User: How can a nanobody grip a surface that mixes greasy side chains, positive charges and exposed backbone? The target is an Lrp/AsnC family transcriptional regulator from Streptomyces.

Target: MIRGYTAVIEDSRAGMLQAFIEIRLLGATDSDEIEGIAESIPEIEESHSIAGTSDALLKLRVRDVKHLQQVINAVRRTGKVEGTKTFIIMNTWTRATARAGTP

Starting nanobody: QVQLVETGGGLVQTGGSLRLSCKASGRTSLIQIMGWFRQAPGKERDFVAKIYWDDGSTTYADSVKGRFTISRDNASNMVYLLMNNLKPEDTAVYYCAASLDYYKKATSPEKYSYWGQGTQVTVSS

Co-folded model of the target and the binder:
Amino acid sequence: MIRGYTAVIEDSRAGMLQAFIEIRLLGATDSDEIEGIAESIPEIEESHSIAGTSDALLKLRVRDVKHLQQVINAVRRTGKVEGTKTFIIMNTWTRATARAGTP
Amino acid sequence: QVQLVETGGGLVQTGGSLRLSCKASGRTSLIQIMGWFRQAPGKERDFVAKIYWDDGSTTYADSVKGRFTISRDNASNMVYLLMNNLKPEDTAVYYCAASLDYYKKATSPEKYSYWGQGTQVTVSS
Repeated sequence: MIRGYTAVIEDSRAGMLQAFIEIRLLGATDSDEIEGIAESIPEIEESHSIAGTSDALLKLRVRDVKHLQQVINAVRRTGKVEGTKTFIIMNTWTRATARAGTP
Repeated sequence: QVQLVETGGGLVQTGGSLRLSCKASGRTSLIQIMGWFRQAPGKERDFVAKIYWDDGSTTYADSVKGRFTISRDNASNMVYLLMNNLKPEDTAVYYCAASLDYYKKATSPEKYSYWGQGTQVTVSS
């Protein structure tokens, strides 16, 4: 009896960069536009509307710094932002949840 | 981090020309904006010119429009300021500056996190 198996190829997180882009919208731009910006840019995984001097914090995943620059350019080219600040994530700690599911 | 080094300053007569160079090194891949500022003795740093790294678009202070040209060489991480028709009031220390952040308006020094040491430009009568 020959036992076969399928190799599962998963995207490696090794070498991937995670970052936040903090955005300030142009003064006339509706804050509802934030989700539209995020939807238009596939690398953005999360969009957070925030209070303070900025309007949103976008979390994203990219291959390298050149790819990060392309995402920054895409955000700028929406024509809806006055400025962006970029924060590259060096490390992440996450508290495990009590309801973590099985794989 | 980013290091910036200016070269090309000097003494020039009124009506003359000078080209400043700024070499960016280190972690340069996130530079969004490069700019030139100048500071006369006892004055604040004043905006001269900026260039957006992605599309090469430029902005100039009114006092230098038509006389100065900012340009870049992407391959070498160089930014230049060609200064024509120099006047005594252009006498200052000229600083190269870089921002890793995008700003639609980037004419104030506080928008720039990295600065060169400055190069003296003196325009004689």

Model: It has to cover the nonpolar parts while giving polar groups partners to replace water. All structures and outcomes here are computed, not measured. Numbering runs sequentially along each chain, without an antibody scheme.

Initially, the binder's CDR1 loop sets Ser29 against target Val65 and Leu30 against Val65, Leu68 and Ile88, while its Gln32 hydrogen-bonds to target Gln69. In CDR2, Asp54 and Asp55 face the target's helical Arg76. CDR3 follows a target strand, with binder Tyr102 and Lys104 making backbone hydrogen bonds to Thr84 and Glu82, respectively. Each mutant is compared with the parent sequence, the best design up to that point.

User: What does p.Asp101Ala + p.Tyr103Phe do to the binder?

Model: Predicted affinity decreases sharply. These CDR3 changes remove a carboxylate that forms a salt bridge with target Lys85 and a tyrosine that hydrogen-bonds to it. The mutant cannot be placed reliably, so blaming those losses is an inference.

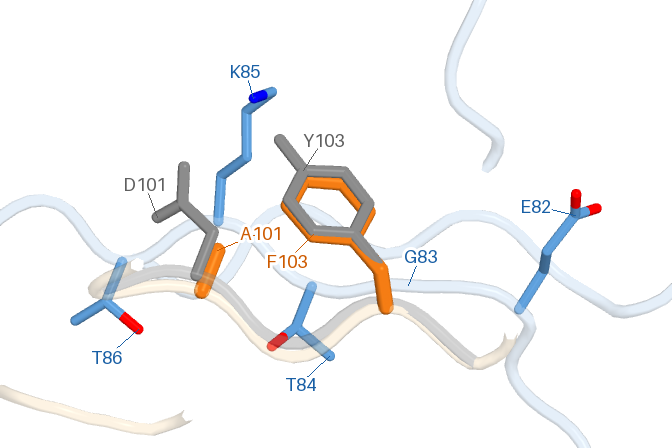
With old side chains gray, new ones orange and target residues blue, p.Asp101Ala + p.Tyr103Phe is overlaid on the parent pose near Lys85. Throughout, dashed lines are the polar contacts of just the one model drawn; the text follows the consensus of the predictions, so the two can differ.

User: And p.Ser29Leu + p.Asp54His + p.Tyr102Trp?

Model: This mutant ranks higher and becomes the parent sequence. Binder Leu29 offers target Val65 a greasier partner. His54 trades the aspartate's contacts with target Asn73, Arg76 and Arg77 for a hydrogen bond to Gln69. Trp102 keeps the backbone bond and spreads its larger ring over target Arg76, Val81, Glu82 and Gly83. Extra burial may outweigh the lost salt bridges, though no single change can be credited.

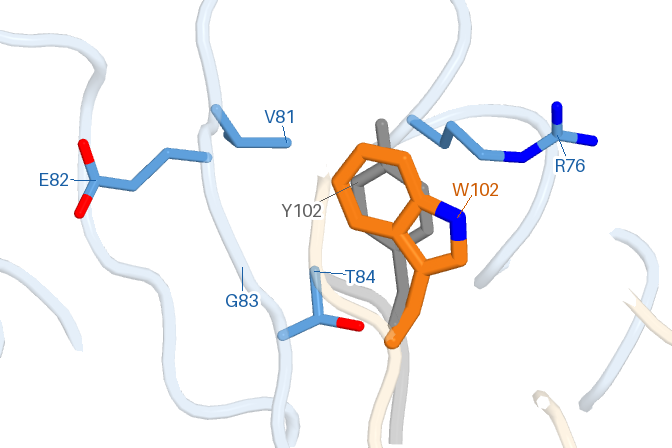
The change p.Tyr102Trp is shown with target Arg76, Val81, Gly83 and Thr84.

User: What about p.Arg27Phe + p.Asp55Tyr?

Model: The modelled interaction gets stronger, and both changes carry forward. In CDR1, Arg27 has no lasting partner, whereas Phe27 grazes target Ile88. Binder Tyr55 rests against target Arg76 in place of a salt bridge. Aromatic rings suit arginine's flat charged group, but either change could be responsible.

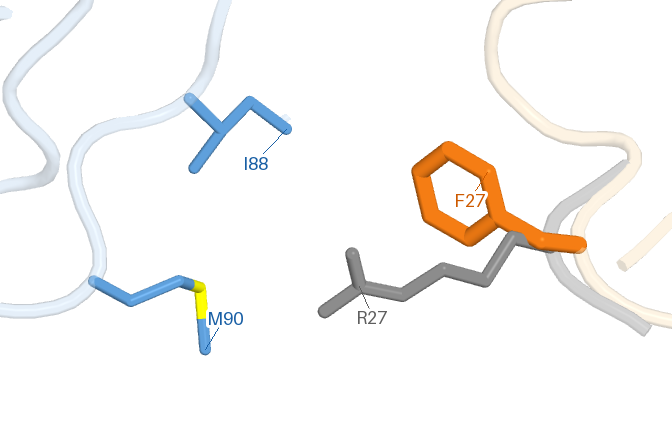
The change p.Arg27Phe appears beside target Ile88 and Met90.

User: How does p.Tyr55Asp + p.Lys104Arg fare?

Model: It is predicted to be harmless but no real gain, so the parent sequence stays. Binder Asp55 regains its salt bridge to target Arg76. Arg104 keeps the backbone bond to target Glu82, touches Leu26 and hydrogen-bonds to the Val81 backbone. Both changes may be neutral, or they may cancel.

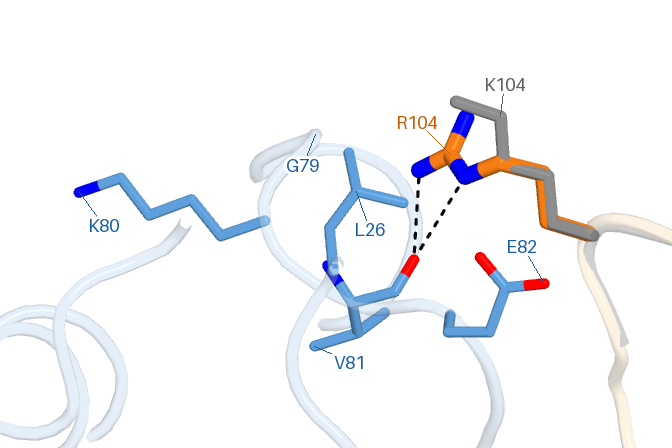
The change p.Lys104Arg is drawn with target Leu26, Val81 and Glu82.

User: And p.Tyr55Gln + p.Tyr103Arg?

Model: It ranks far lower, with no dependable binding geometry. The binder gives up its ring against target Arg76 and swaps the hydrogen-bond partner of target Lys85 for a positive charge. Repulsion from Lys85 and nearby Arg24 is plausible.

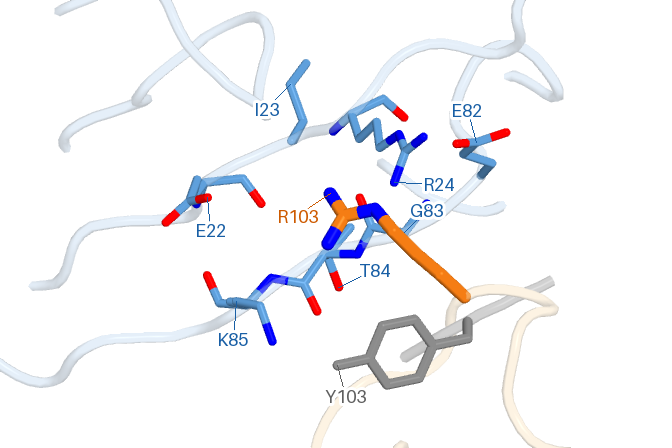
The change p.Tyr103Arg is overlaid on the parent pose near target Arg24 and Lys85.

User: What happens with p.Leu29Ala + p.Leu30Met?

Model: The mutant is predicted to bind much more weakly, and its placement is uncertain. The parent's leucines together cover target Val65, Leu68, Thr86 and Ile88. Alanine is shorter and methionine more flexible, so they may fill this largely nonpolar patch less well.

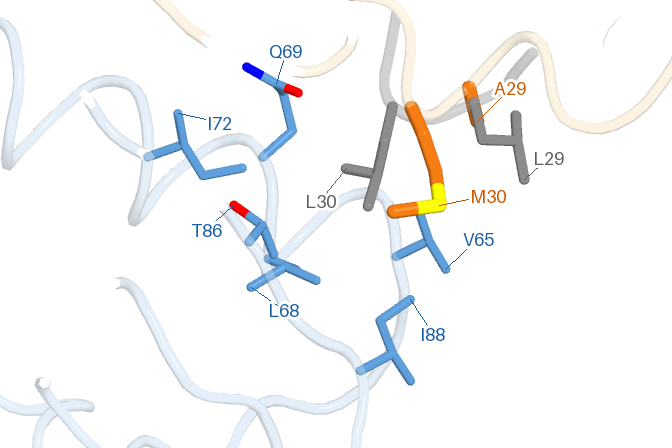
The pair p.Leu29Ala + p.Leu30Met is superimposed on the parent pose by target Val65, Leu68 and Ile88.

User: What about p.Asp101Tyr + p.Lys104His?

Model: This pair is predicted to be very harmful, and no trustworthy complex emerges. Tyrosine cannot replace the salt bridge to target Lys85, and histidine lacks lysine's long chain for lying along target Glu82. Either loss could matter.

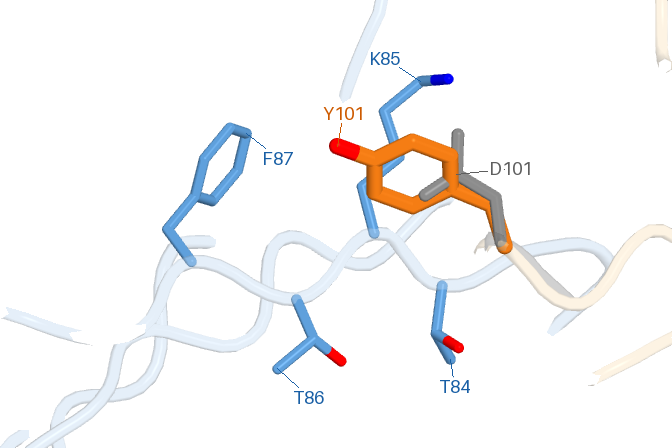
The change p.Asp101Tyr is overlaid on the parent pose near target Lys85 and Phe87.

User: And p.Asp101Ala + p.Lys104Ile?

Model: The modelled interaction gets much weaker. Binder Ile104 preserves the contact and backbone bond with target Glu82, while Ala101 touches target Lys85 without pairing with its charge. Elsewhere, binder Tyr103 loses its bond to Lys85, and Leu30 leaves target Val65. The missing salt bridge is a likely contributor, though it is not isolated.

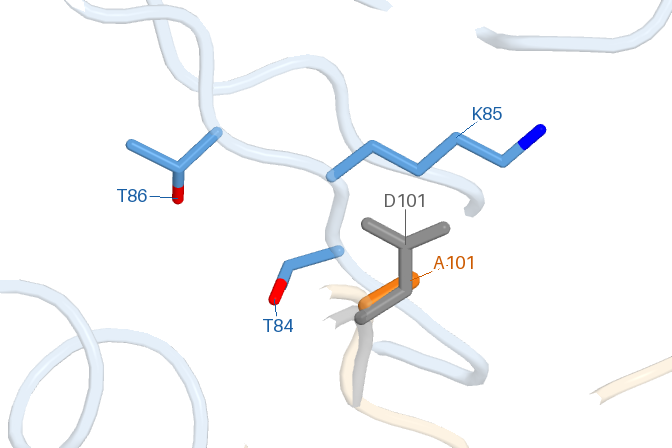
The change p.Asp101Ala is shown with target Thr84, Lys85 and Thr86.

User: How does p.Leu29Phe + p.His54Val compare?

Model: It ranks far below the parent sequence, without a reliable docking arrangement. Valine's side chain cannot reproduce histidine's hydrogen bond to target Gln69, and a rigid phenyl ring may fit against target Val65 less well than leucine.

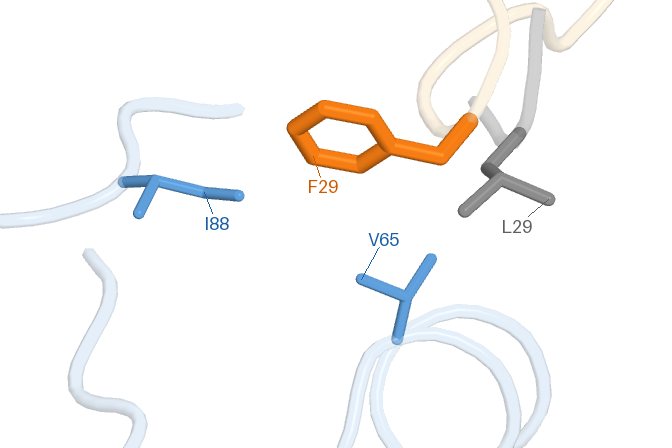
The change p.Leu29Phe appears with target Val65 and Ile88.

User: What of p.Gln32Met + p.His54Asp + p.Tyr55Asp?

Model: Predicted affinity decreases greatly. Binder Met32 meets target Ile72, Asp54 only brushes target Asn73, and Asp55 pairs with target Arg76. Positions 32 and 54 both stop hydrogen-bonding to target Gln69, and a new bond to it from the binder's Leu29 backbone apparently fails to compensate.

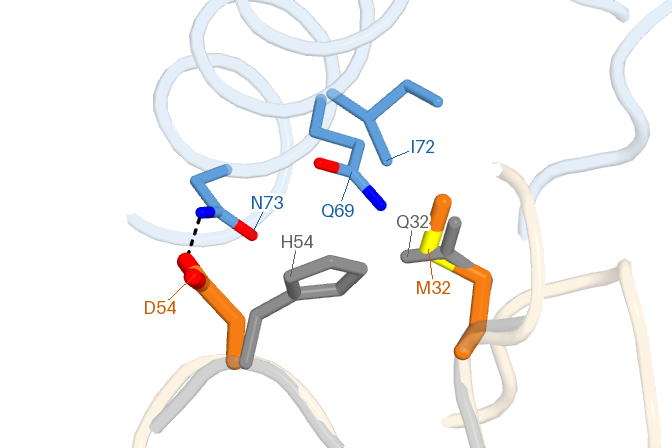
The changes p.Gln32Met + p.His54Asp are shown near target Gln69, Ile72 and Asn73, with the old binder overlaid on the new pose.

User: And p.Leu30Ile + p.Gln32Leu?

Model: Much weaker binding is predicted, with the orientation unresolved. Leucine at binder position 32 lacks the amide that suits target Gln69. Isoleucine at 30 stays greasy but branches nearer the backbone, which may spoil the fit against target Val65 and Leu68.

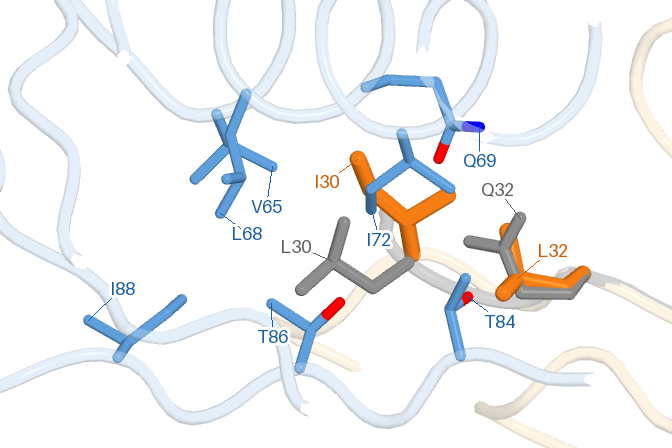
The pair p.Leu30Ile + p.Gln32Leu is overlaid on the parent pose by target Val65, Leu68 and Gln69.

User: What does p.Gln32Trp + p.Trp102Tyr do?

Model: It ranks much lower and yields no convincing complex. Tyr102 already sits against the target strand in the starting binder, so suspicion falls more on bulky Trp32, which replaces a partner of target Gln69. The smaller ring at 102 may cost something too.

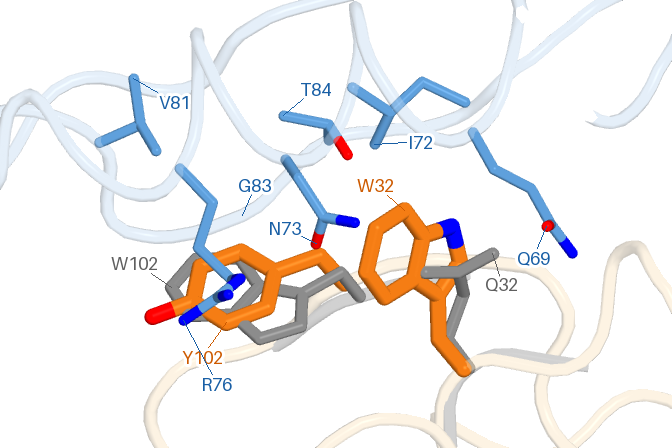
The pair p.Gln32Trp + p.Trp102Tyr is drawn with target Gln69, Ile72, Arg76 and Val81.

User: And p.His54Ser + p.Tyr103Asp?

Model: Predicted affinity increases, making this the parent sequence. Binder Ser54 still touches target Gln69 but hydrogen-bonds to Asn73. Asp103 exchanges the hydrogen bond to target Lys85 for a salt bridge with Arg24, on a target strand. An acid plausibly suits this basic area, although binder Lys111 now also lies near Arg24, a possible repulsion. The two changes' contributions cannot be separated.

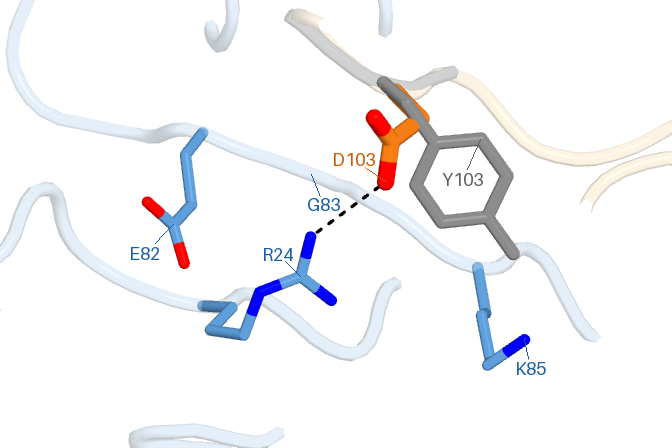
The change p.Tyr103Asp is shown with target Arg24, Glu82 and Lys85.

User: What about p.Ser54Thr + p.Tyr55Asn + p.Lys104Tyr?

Model: The modelled interaction gets far weaker. Binder Thr54 stays against target Gln69 but loses the Asn73 bond, and Asn55 scarcely reaches target Arg76. Tyr104 retains lysine's contacts with target Glu82, which suggests that the trouble lies in CDR2.

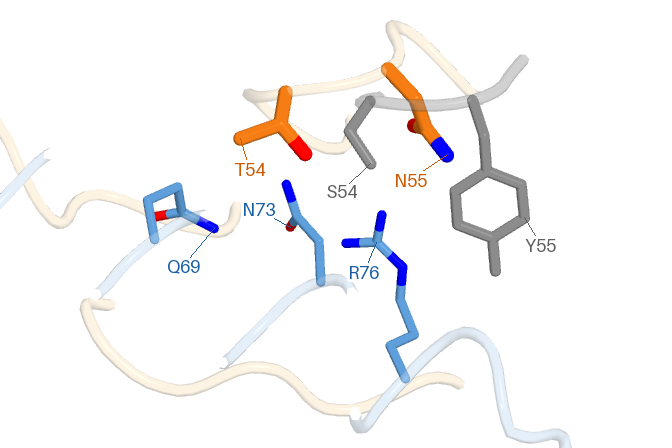
The changes p.Ser54Thr + p.Tyr55Asn appear with target Gln69, Asn73 and Arg76.

User: How does p.Leu30Arg + p.Asp101Val fare?

Model: It is predicted to be severely harmful, leaving the binder's position uncertain. Both changes look mismatched: arginine brings charge to the target's nonpolar Val65, Leu68 and Ile88, while valine removes the charge facing target Lys85.

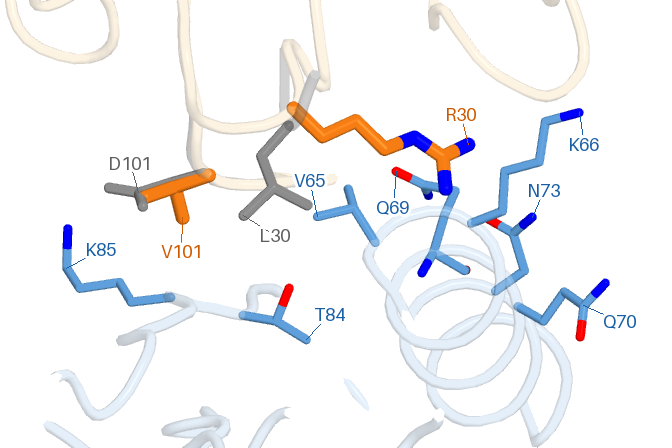
The pair p.Leu30Arg + p.Asp101Val is superimposed on the parent pose near target Val65, Gln69 and Lys85.

User: And p.Leu29Thr + p.Leu30Ile + p.Ser54Asn?

Model: This mutant ranks far lower, and its contacts cannot be read reliably. Threonine and isoleucine both branch close to the backbone and may cover target Val65 poorly. Asparagine can hydrogen-bond, but perhaps not to target Asn73 as the shorter serine does.

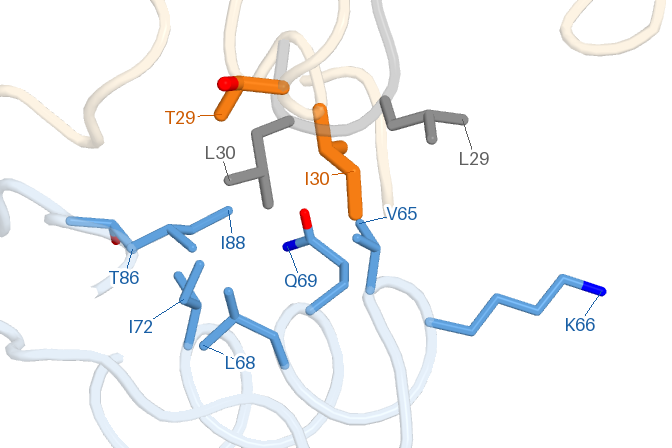
The changes p.Leu29Thr + p.Leu30Ile are overlaid on the parent pose by target Val65, Leu68 and Ile88.

User: What happens with p.Phe27Tyr + p.Leu30Ile?

Model: Predicted affinity decreases steeply. Binder Tyr27 remains peripheral, skimming target Ile88 and Met90. Ile30 keeps target Ile88 but loses Val65 and Leu68. That suggests leucine's shape matters, in keeping with the other Ile30 mutants, though each carries additional changes.

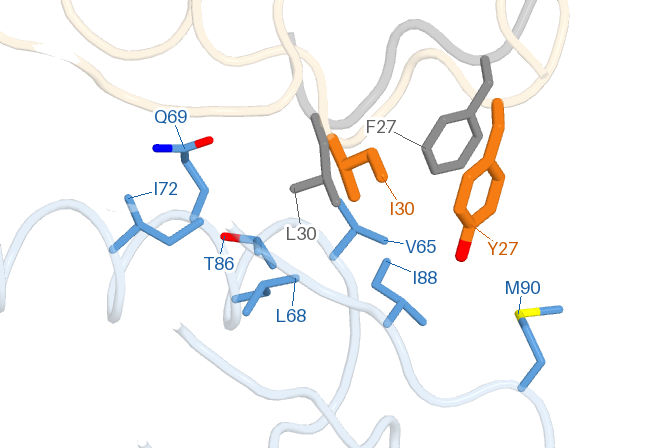
The pair p.Phe27Tyr + p.Leu30Ile is shown with target Val65, Leu68, Ile88 and Met90.

User: And p.Leu29Met + p.Gln32Pro + p.Asp101Ser?

Model: It is predicted to bind far more weakly, with no well-defined placement. Proline removes the amide facing target Gln69 and Ile72 and may distort CDR1. Serine cannot form the salt bridge to target Lys85, and methionine's effect beside target Val65 is unclear.

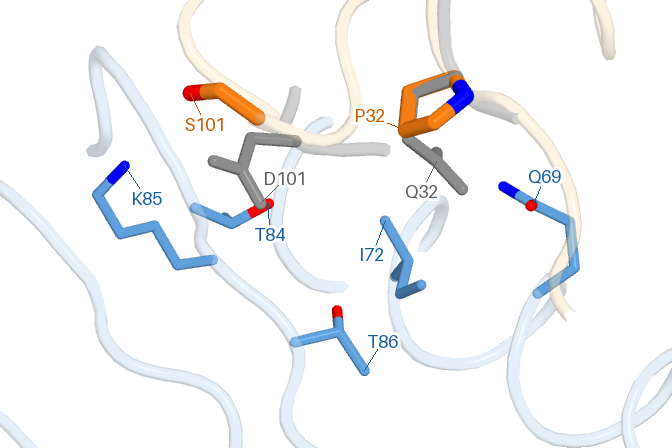
The changes p.Gln32Pro + p.Asp101Ser are overlaid on the parent pose near target Gln69, Ile72 and Lys85.

User: Which design comes out best overall?

Model: The one carrying p.Arg27Phe + p.Ser29Leu + p.Asp54Ser + p.Asp55Tyr + p.Tyr102Trp + p.Tyr103Asp relative to the start. It ranks far higher than the starting nanobody, and its interface is predicted with confidence.

Final sequence: QVQLVETGGGLVQTGGSLRLSCKASGFTLLIQIMGWFRQAPGKERDFVAKIYWSYGSTTYADSVKGRFTISRDNASNMVYLLMNNLKPEDTAVYYCAASLDWDKKATSPEKYSYWGQGTQVTVSS

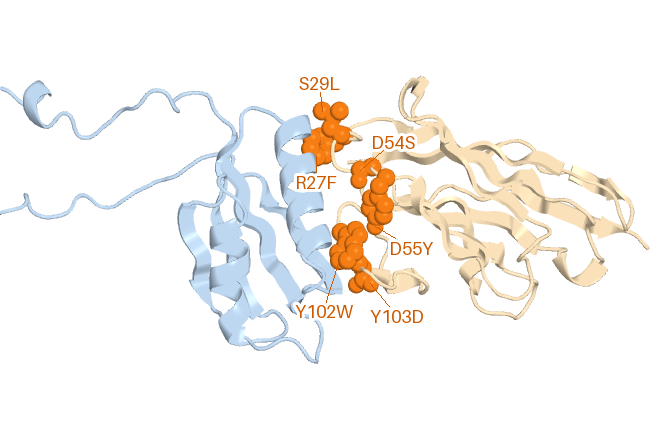
The whole final complex shows the target in pale blue, the binder in pale orange and side chains that differ from the start as orange spheres.

User: So what does this target want from a binder?

Model: In CDR1, the predictions favor leucines at 29 and 30 over the target's Val65, Leu68 and Ile88 patch, with Gln32 hydrogen-bonding to target Gln69. In CDR2, they favor a hydrogen-bonding residue at 54, such as serine facing target Asn73, and tyrosine at 55 against target Arg76, where aspartate may also serve.

In CDR3, they favor acids at 101 and 103 for target Lys85 and Arg24, flanking a large aromatic at 102. Binder positions 102 and 104 hold the target strand through backbone bonds, with lysine or arginine acceptable at 104.

They disfavor replacing binder Leu30, even with isoleucine, removing the Gln32 amide or Asp101 charge, and putting a positive charge at 103. Because every mutant combines changes, each of these preferences remains an inference.